# Side-chain swaps in a minibinder against a DUF302 protein

The target is a DUF302 domain-containing protein.

Target sequence: MTPYGFTKVLAMPFETVKDLVVKALEKEGFGILTEIDVREKFKEKLGIDFKKYVILGACNPPYAHKAILAEEDIGLLLPCNVIVYEKDQGTALAIIRPKVAMQMVKNEILGNLAEDVEAKLEKVFSSIV

Starting binder sequence: GLEEGIREYIKVARELIEGVESEEDYEKAKANIRLLRDEMDDAFKKKYDELEREGKLDSEELEELRRAGKKFYKAHSKAIKLLKRKRREIRRR

Computed backbone of the complex, before any changes:
């Protein structure tokens, strides 16, 4: 459990959870702009074996456009990260909570956008059971 | 099916863990249990994909798949805990 994200463990394979979250994100208007295969990177850069762990950068373009117009530096907190990784008990899914991530940002427009985005991400998160 | 696969997993994982007498044995058992998990993960993924293609993601078959998944990952988690306990015992010698 972490205060800055929605988190749970599902009794499903990594690949199934990853596919489900990508499809659920697309239904809510989020495309995957970046994908970091952490296991592959650790093997390539460090020569070590690691568990399956992926970081997905999810973006809803209309909301991202409005956010950057409201504050150009907000790109430091974008895109919305979603992570999927193996656990002994199944597969962990975690999705950033934009409201918490933007608590240190004193911009009312961004606060309102973060509320809308978080509602969509919570819907995505809850749909994967 | 998946239930038979889970029973076979439990049997083989237990045998692998019981055979651990050294750090090298531990690493080999860990790798082999990993391969067994990968096989089960593939089986679960294939069944999920089949149900999706058949439009059965709100069926009793999906619920059975979910229950089997819970059973398997509980067994896998227990196997990993036992394996780590064996390593700790070896390191105390």
């Amino acid at each position: 459990m972490t205060p800055y994200g929605f988190t749970k463990v599902l009794a499903m394979p990594f690949e199934t959870v990853k596919d489900l979250v990508v499809k659920a994100l697309e239904k809510e208007g989020f495309g995957i702009l970046t994908e970091i295969d952490v296991r592959e990177k650790f093997k390539e850069k460090l020569g070590i074996d690691f568990k399956k762990y992926v970081i997905l950068g999810a973006c809803n373009p209309p909301y991202a456009h409005k956010a950057i117009l409201a504050e150009e530096d907000i790109g430091l907190l974008l895109p919305c990260n979603v992570i999927v990784y193996e656990k002994d008990q199944g597969t962990a899914l975690a999705i950033i909570r934009p409201k918490v991530a933007m608590q240190m940002v004193k911009n009312e427009i961004l606060g309102n956008l973060a509320e809308d985005v978080e509602a969509k991400l919570e819907k995505v998160f809850s749909s994967i059971v | 099916g998946l239930e038979e696969g889970i029973r076979e997993y439990i049997k083989v994982a237990r045998e692998l863990i019981e055979g651990v007498e050294s750090e090298e044995d531990y690493e080999k058992a860990k790798a082999n249990i990993r391969l067994l998990r990968d096989e089960m993960d593939d089986a679960f993924k294939k069944k999920y994909d089949e149900l999706e293609r058949e439009g059965k993601l709100d069926s009793e078959e999906l619920e059975e798949l979910r229950r089997a998944g819970k059973k398997f990952y509980k067994a896998h988690s227990k196997a990993i805990k036992l394996l780590k306990r064996k390593r700790r015992e070896i390191r105390r010698r």

Every structure and binding effect here is a computed best guess, and none has been measured.

## 1. I to M at position 80

The binder's I80, on helix 3, rests against the target's D88. What's the verdict on methionine here?

Result: Unfavorable, with much weaker predicted binding.

No reliable bound arrangement emerges, so contacts cannot explain the loss. Perhaps compact, branched isoleucine fits better than a flexible chain. The starting design remains the incumbent, our best so far.

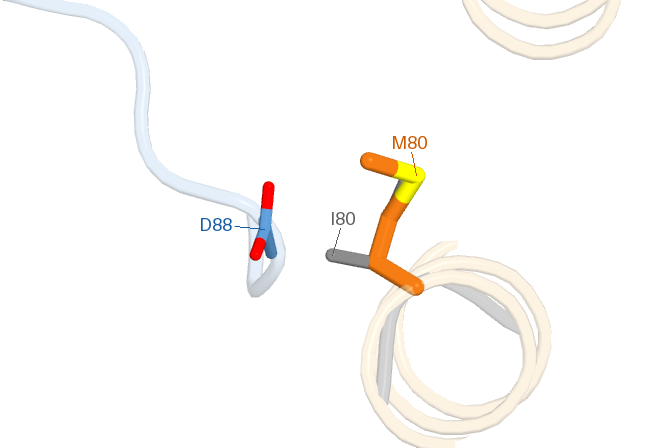
I to M at position 80, overlaid on the earlier design's pose, with the old side chain gray, the new one orange and the target's D88 blue. Only one of the repeated predictions is pictured each time, with dashes for its possible hydrogen bonds; the text counts only contacts that most of the models share.

## 2. R to Y at position 66

On helix 3, the binder's R66 touches the target's M12 and hydrogen-bonds to the backbone of its V129. Would tyrosine improve on the incumbent?

Result: No, it is a large predicted setback.

The variant cannot be placed on the target with confidence. V129 ends the target chain, and its backbone oxygens may prefer a long, positively charged partner.

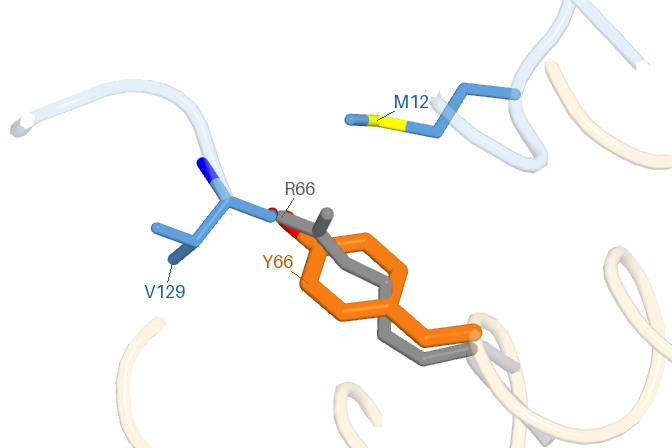
R to Y at position 66, overlaid on the earlier pose, with the target's M12 and V129.

## 3. E to Q at position 52

The binder's E52, on helix 2, forms a salt bridge with the target's K23. What is the net effect of uncharged glutamine?

Result: A net loss in predicted binding.

Q52 only grazes K23. Elsewhere, the binder's R37 trades its hydrogen bonds to the target backbone at K87 and G90 for a salt bridge with the target's E86. That rearrangement may matter more than the missing charge.

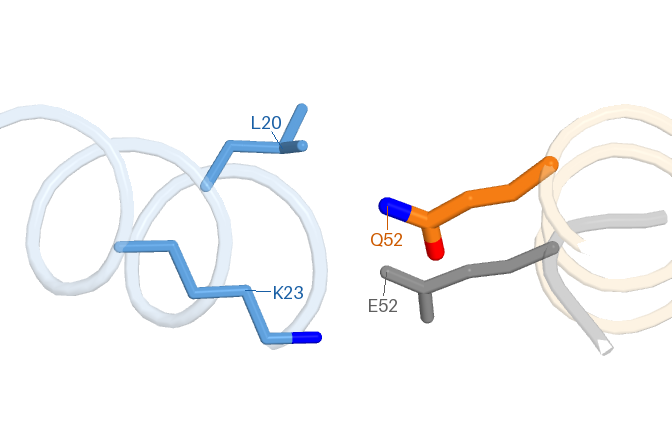
E to Q at position 52, with the target's L20 and K23.

## 4. R to M at position 66

The binder's R66 meets the target's M12 and the backbone of V129. Is methionine here harmful or helpful to the complex?

Result: Very harmful, according to the prediction.

The binder finds no convincing position. Methionine offers a long, nonpolar chain but cannot donate a hydrogen bond, which suggests that arginine's charged tip matters.

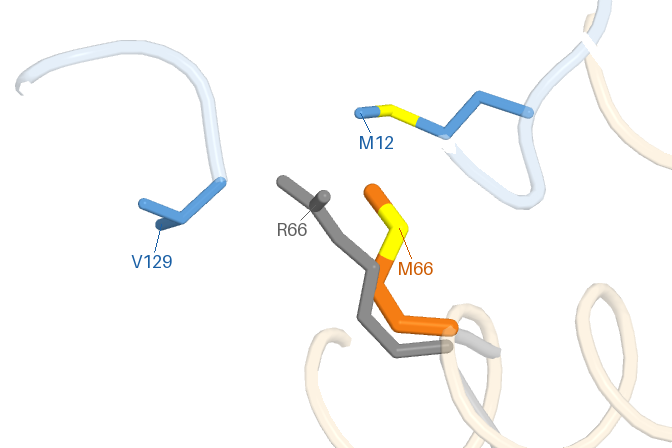
R to M at position 66, overlaid on the earlier pose, with the target's M12 and V129.

## 5. D to Y at position 41

The binder's D41, on helix 2, lies against the target's P13 and near its E86, another negative charge. Does a tyrosine variant retain, exceed or fall short of the incumbent's binding?

Result: It is predicted to fall far short.

The modelled complex becomes uncertain. Any relief from charge repulsion may be outweighed by the difficulty of fitting a ring beside P13.

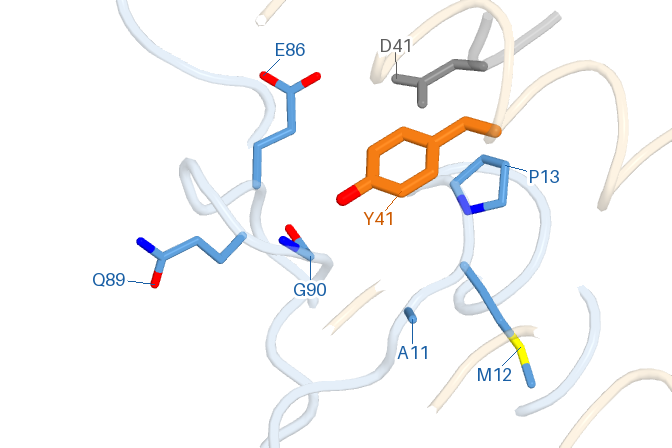
D to Y at position 41, with target residues including P13 and E86.

## 6. Y to F at position 48

The binder's Y48, on helix 2, sits against the target's T16 and L20. Is binding impaired by phenylalanine, which lacks the hydroxyl?

Result: Not at all; predicted binding is enhanced.

F48 keeps both contacts, and the binder's D38 no longer sits close to the target's like-charged E86. A purely nonpolar ring plausibly suits leucine and threonine's methyl group better. This variant becomes the incumbent.

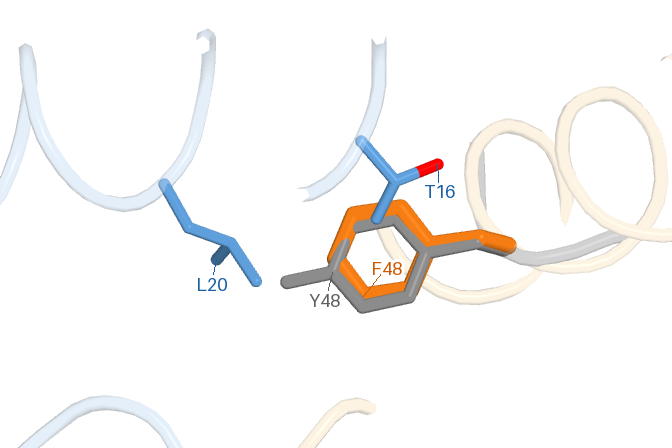
Y to F at position 48, with the target's T16 and L20.

## 7. G to M at position 69

The binder's G69, on helix 3, hardly reaches the target's A11. What's the verdict on methionine?

Result: Favorable: predicted binding improves.

M69 settles against the target's M12, a contact the binder's R66 gives up, while the binder's D38 is again near the target's E86. Methionine probably fills empty space, and it also favors a helix more than glycine does. The new incumbent carries F48 and M69.

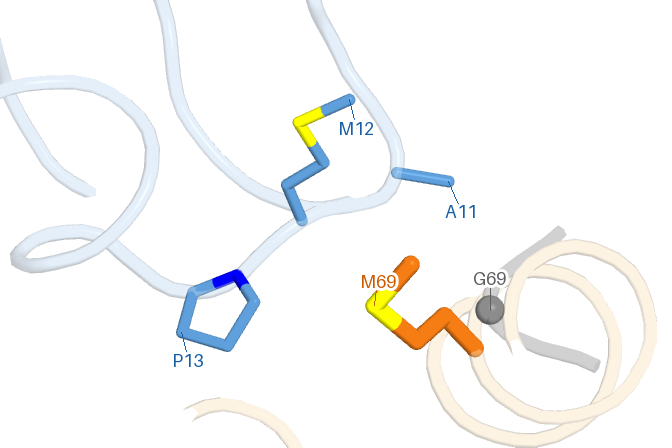
G to M at position 69, with the target's A11, M12 and P13.

## 8. I to M at position 80

In the updated binder, I80 still rests on the target's D88. Would methionine be an improvement in this background?

Result: No, the computed setback is large.

M80 scarcely meets D88. The binder's R34 loses its salt bridge to the target's E86, and its R37 releases the target backbone at K87 and G90. Isoleucine may help keep the binder seated against this loop.

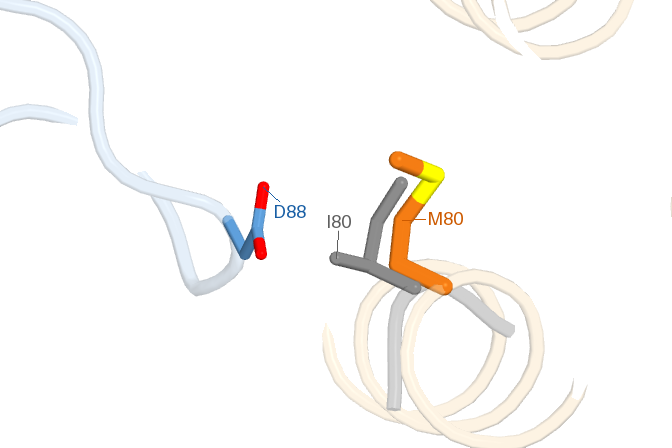
I to M at position 80, with the target's D88.

## 9. F to Y at position 44

The binder's F44, on helix 2, presses against the target's P13. What is the net effect of adding a hydroxyl to make tyrosine?

Result: A large net loss in predicted binding.

Y44 touches the target's M12, P13 and T16, and the binder's S77 reaches the target's Q89. However, the binder loses R34's salt bridge and R37's backbone hydrogen bonds. Accommodating the hydroxyl may shift the binder, at a cost the extra contacts cannot repay.

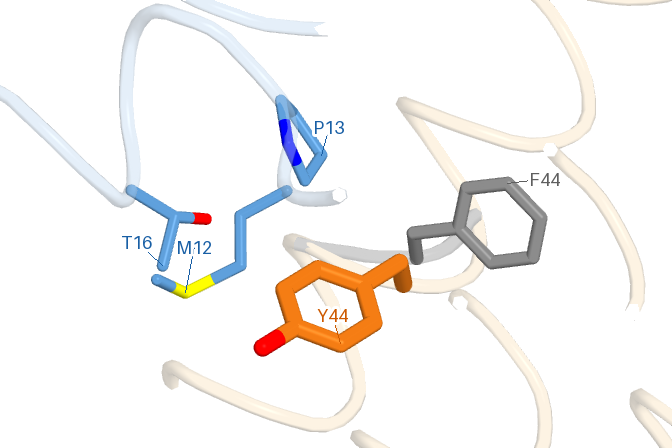
F to Y at position 44, with the target's M12, P13 and T16.

## 10. K to Y at position 45

On helix 2, the binder's K45 touches the target's E15 and forms a salt bridge with its D19. Is tyrosine harmful or helpful?

Result: Neither; the prediction is roughly neutral.

Y45 lies against the target's E15 and T16 and hydrogen-bonds to D19, apparently making up for the salt bridge. The incumbent keeps K45.

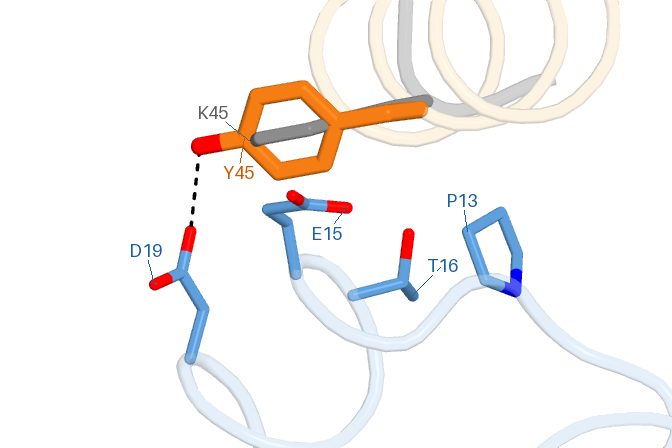
K to Y at position 45, with the target's P13, E15, T16 and D19.

## 11. S to A at position 77

The binder's S77, on helix 3, contacts the target's D88. Does an alanine variant retain, exceed or fall short of the incumbent's binding?

Result: It is expected to retain it.

A77 touches the target's D88 and Q89, so serine's hydroxyl seems dispensable. With no clear gain, the swap is not carried forward.

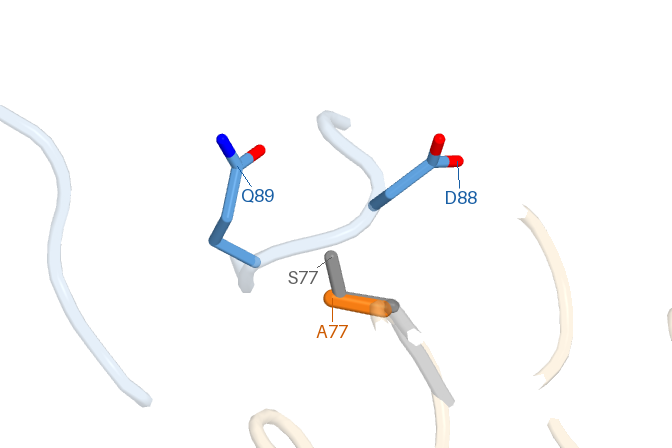
S to A at position 77, with the target's D88 and Q89.

## 12. K to G at position 70

In the incumbent, K70 on helix 3 only brushes the target's A11. Is binding impaired by cutting it back to glycine?

Result: No, predicted binding is preserved.

G70 has similarly faint contact with A11, suggesting that the lysine side chain contributes little here. The incumbent stands.

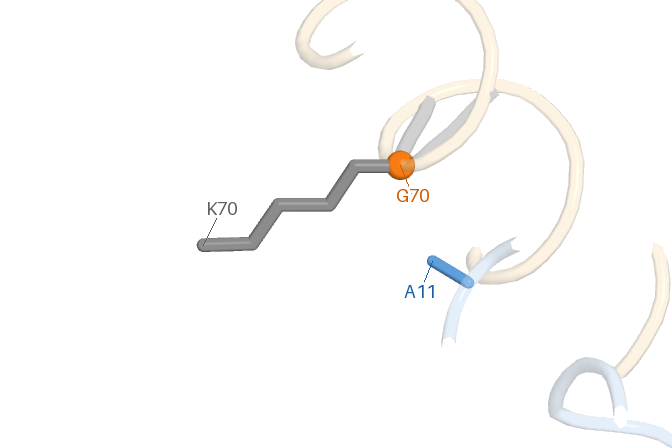
K to G at position 70, with the target's A11.

## 13. H to Y at position 76

The binder's H76, on helix 3, leans on the target's D88. What's the verdict on tyrosine?

Result: Unfavorable, with far weaker computed binding.

Y76 still meets D88, but the binder's R37 leaves the target backbone at K87 and G90 to pair with the target's E86. The larger ring may nudge the binder out of alignment with that loop.

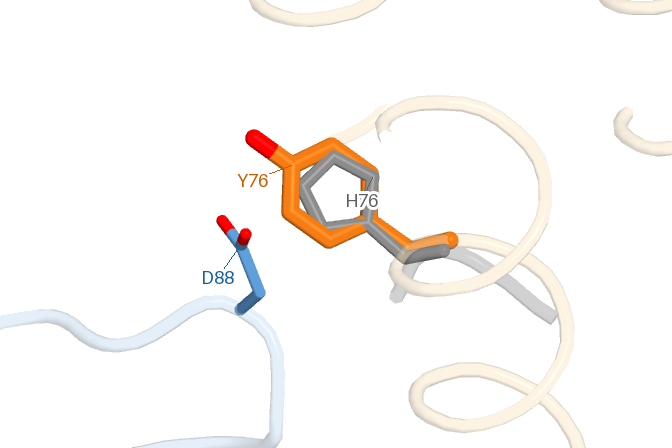
H to Y at position 76, with the target's D88.

## 14. R to K at position 66

The incumbent's R66 hydrogen-bonds to the target backbone at V129. Would lysine improve the design?

Result: No, it is predicted to be a lateral change.

K66 makes the same hydrogen bond. This supports a need for a long, positive donor, although tyrosine and methionine were tried before F48 and M69 arrived. R66 stays.

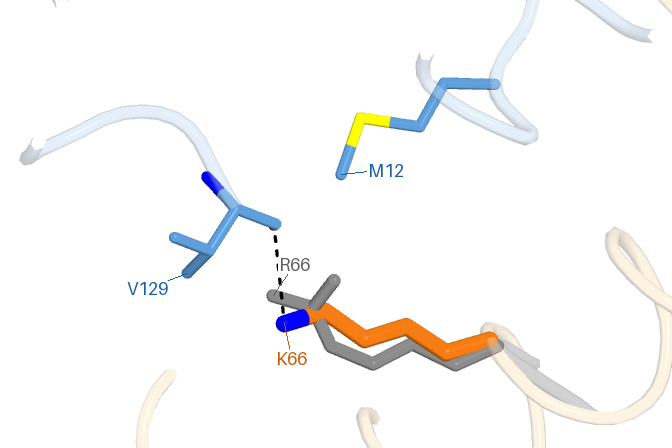
R to K at position 66, with the target's M12 and V129.

## 15. D to F at position 41

The binder's D41 still touches the target's P13, close to its acidic E86. What is the net effect of phenylalanine?

Result: A large net loss in expected binding.

No dependable complex is predicted. Both aromatic swaps fare badly here, pointing to bulk or the loss of aspartate more than to tyrosine's hydroxyl.

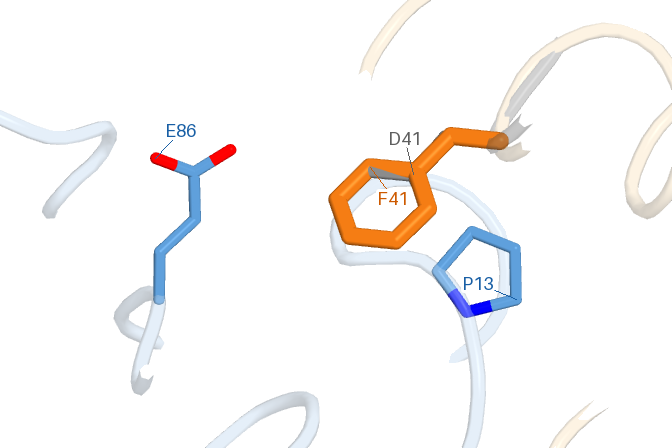
D to F at position 41, overlaid on the earlier pose, with the target's P13 and E86.

## 16. E to K at position 52

The binder's E52 pairs with the target's oppositely charged K23. Is lysine here harmful or helpful?

Result: Strongly harmful to predicted binding.

The binder's K52 now puts a positive charge beside K23. Turning attraction into repulsion is the likely cause.

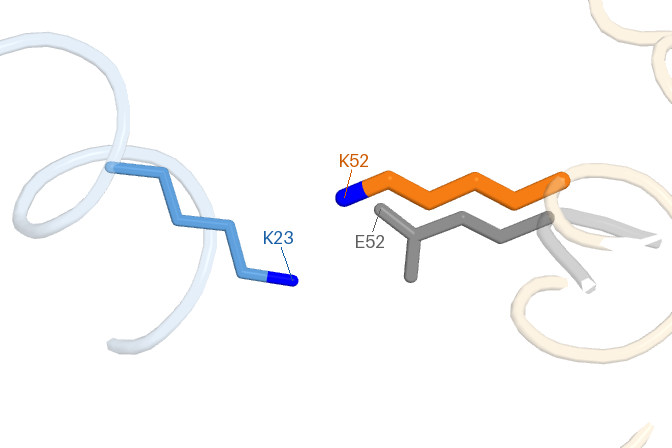
E to K at position 52, with the target's K23.

## 17. R to E at position 37

The binder's R37, on helix 2, hydrogen-bonds to the target backbone at K87 and G90. Does a glutamate variant retain, exceed or fall short of the incumbent's binding?

Result: Its predicted binding falls far short.

The binder's placement becomes unreliable. Glutamate cannot donate those hydrogen bonds, and it may also repel the target's nearby E86 and D88.

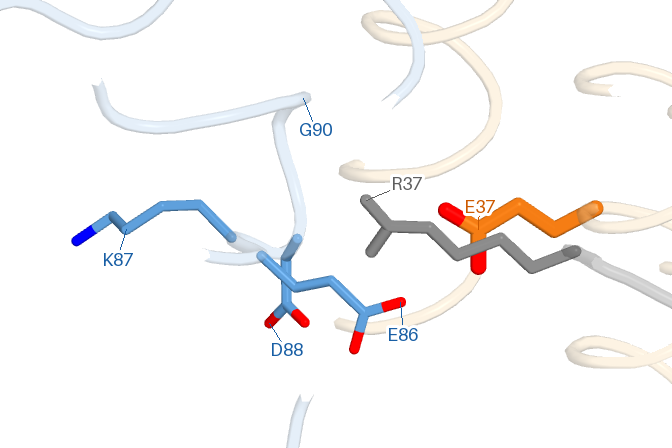
R to E at position 37, with the target's E86, K87, D88 and G90.

## 18. E to L at position 52

The binder's E52 holds its salt bridge to the target's K23. Is binding impaired by leucine?

Result: No, computed binding is preserved.

L52 makes little contact with K23, so the salt bridge appears optional in this background. The contacts at this position don't explain why leucine is tolerated when glutamine, in the starting design, is not. The incumbent keeps E52.

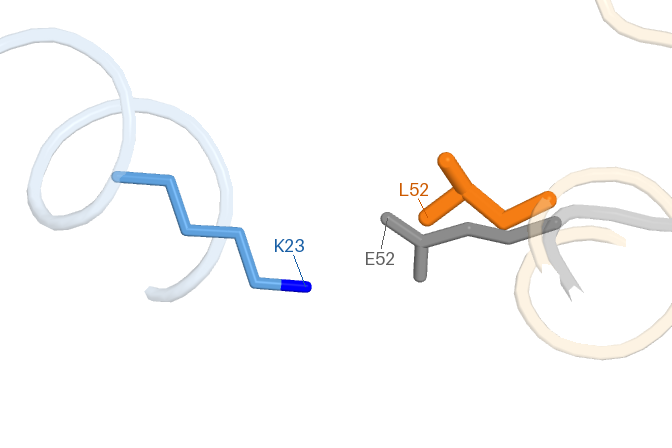
E to L at position 52, with the target's K23.

## What this target wants from a binder

The best design carries two swaps, Y to F at position 48 and G to M at position 69. It is predicted to bind far better than the start, with a confidently modelled interface.

Final sequence: GLEEGIREYIKVARELIEGVESEEDYEKAKANIRLLRDEMDDAFKKKFDELEREGKLDSEELEELRRAMKKFYKAHSKAIKLLKRKRREIRRR

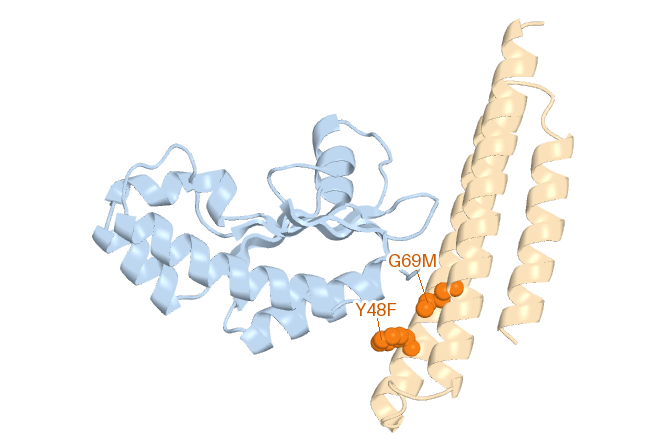
The final complex, with the target pale blue, the binder pale orange and the side chains that differ from the start as orange spheres.

Binder helices 2 and 3 carry the interface. The predictions favor nonpolar side chains at its center: F44 on the target's P13, F48 on its T16 and L20, and M69 on its M12. The binder's Y73 also packs nearby but is untested.

Around that patch, they favor positive hydrogen-bond donors aimed at the target backbone: arginine at binder position 37 for K87 and G90, and arginine or lysine at 66 for V129. Every variant seen to lose R37's backbone bonds fares worse. They also favor keeping the binder's D41, along with H76 and I80 against the target's D88.

The binder is predicted to tolerate tyrosine at 45, leucine at 52, glycine at 70 or alanine at 77. The predictions argue against aromatic rings at 41, tyrosine at 44 or 76, methionine at 80, tyrosine or methionine at 66, glutamine at 52, and charge reversal at 37 or 52.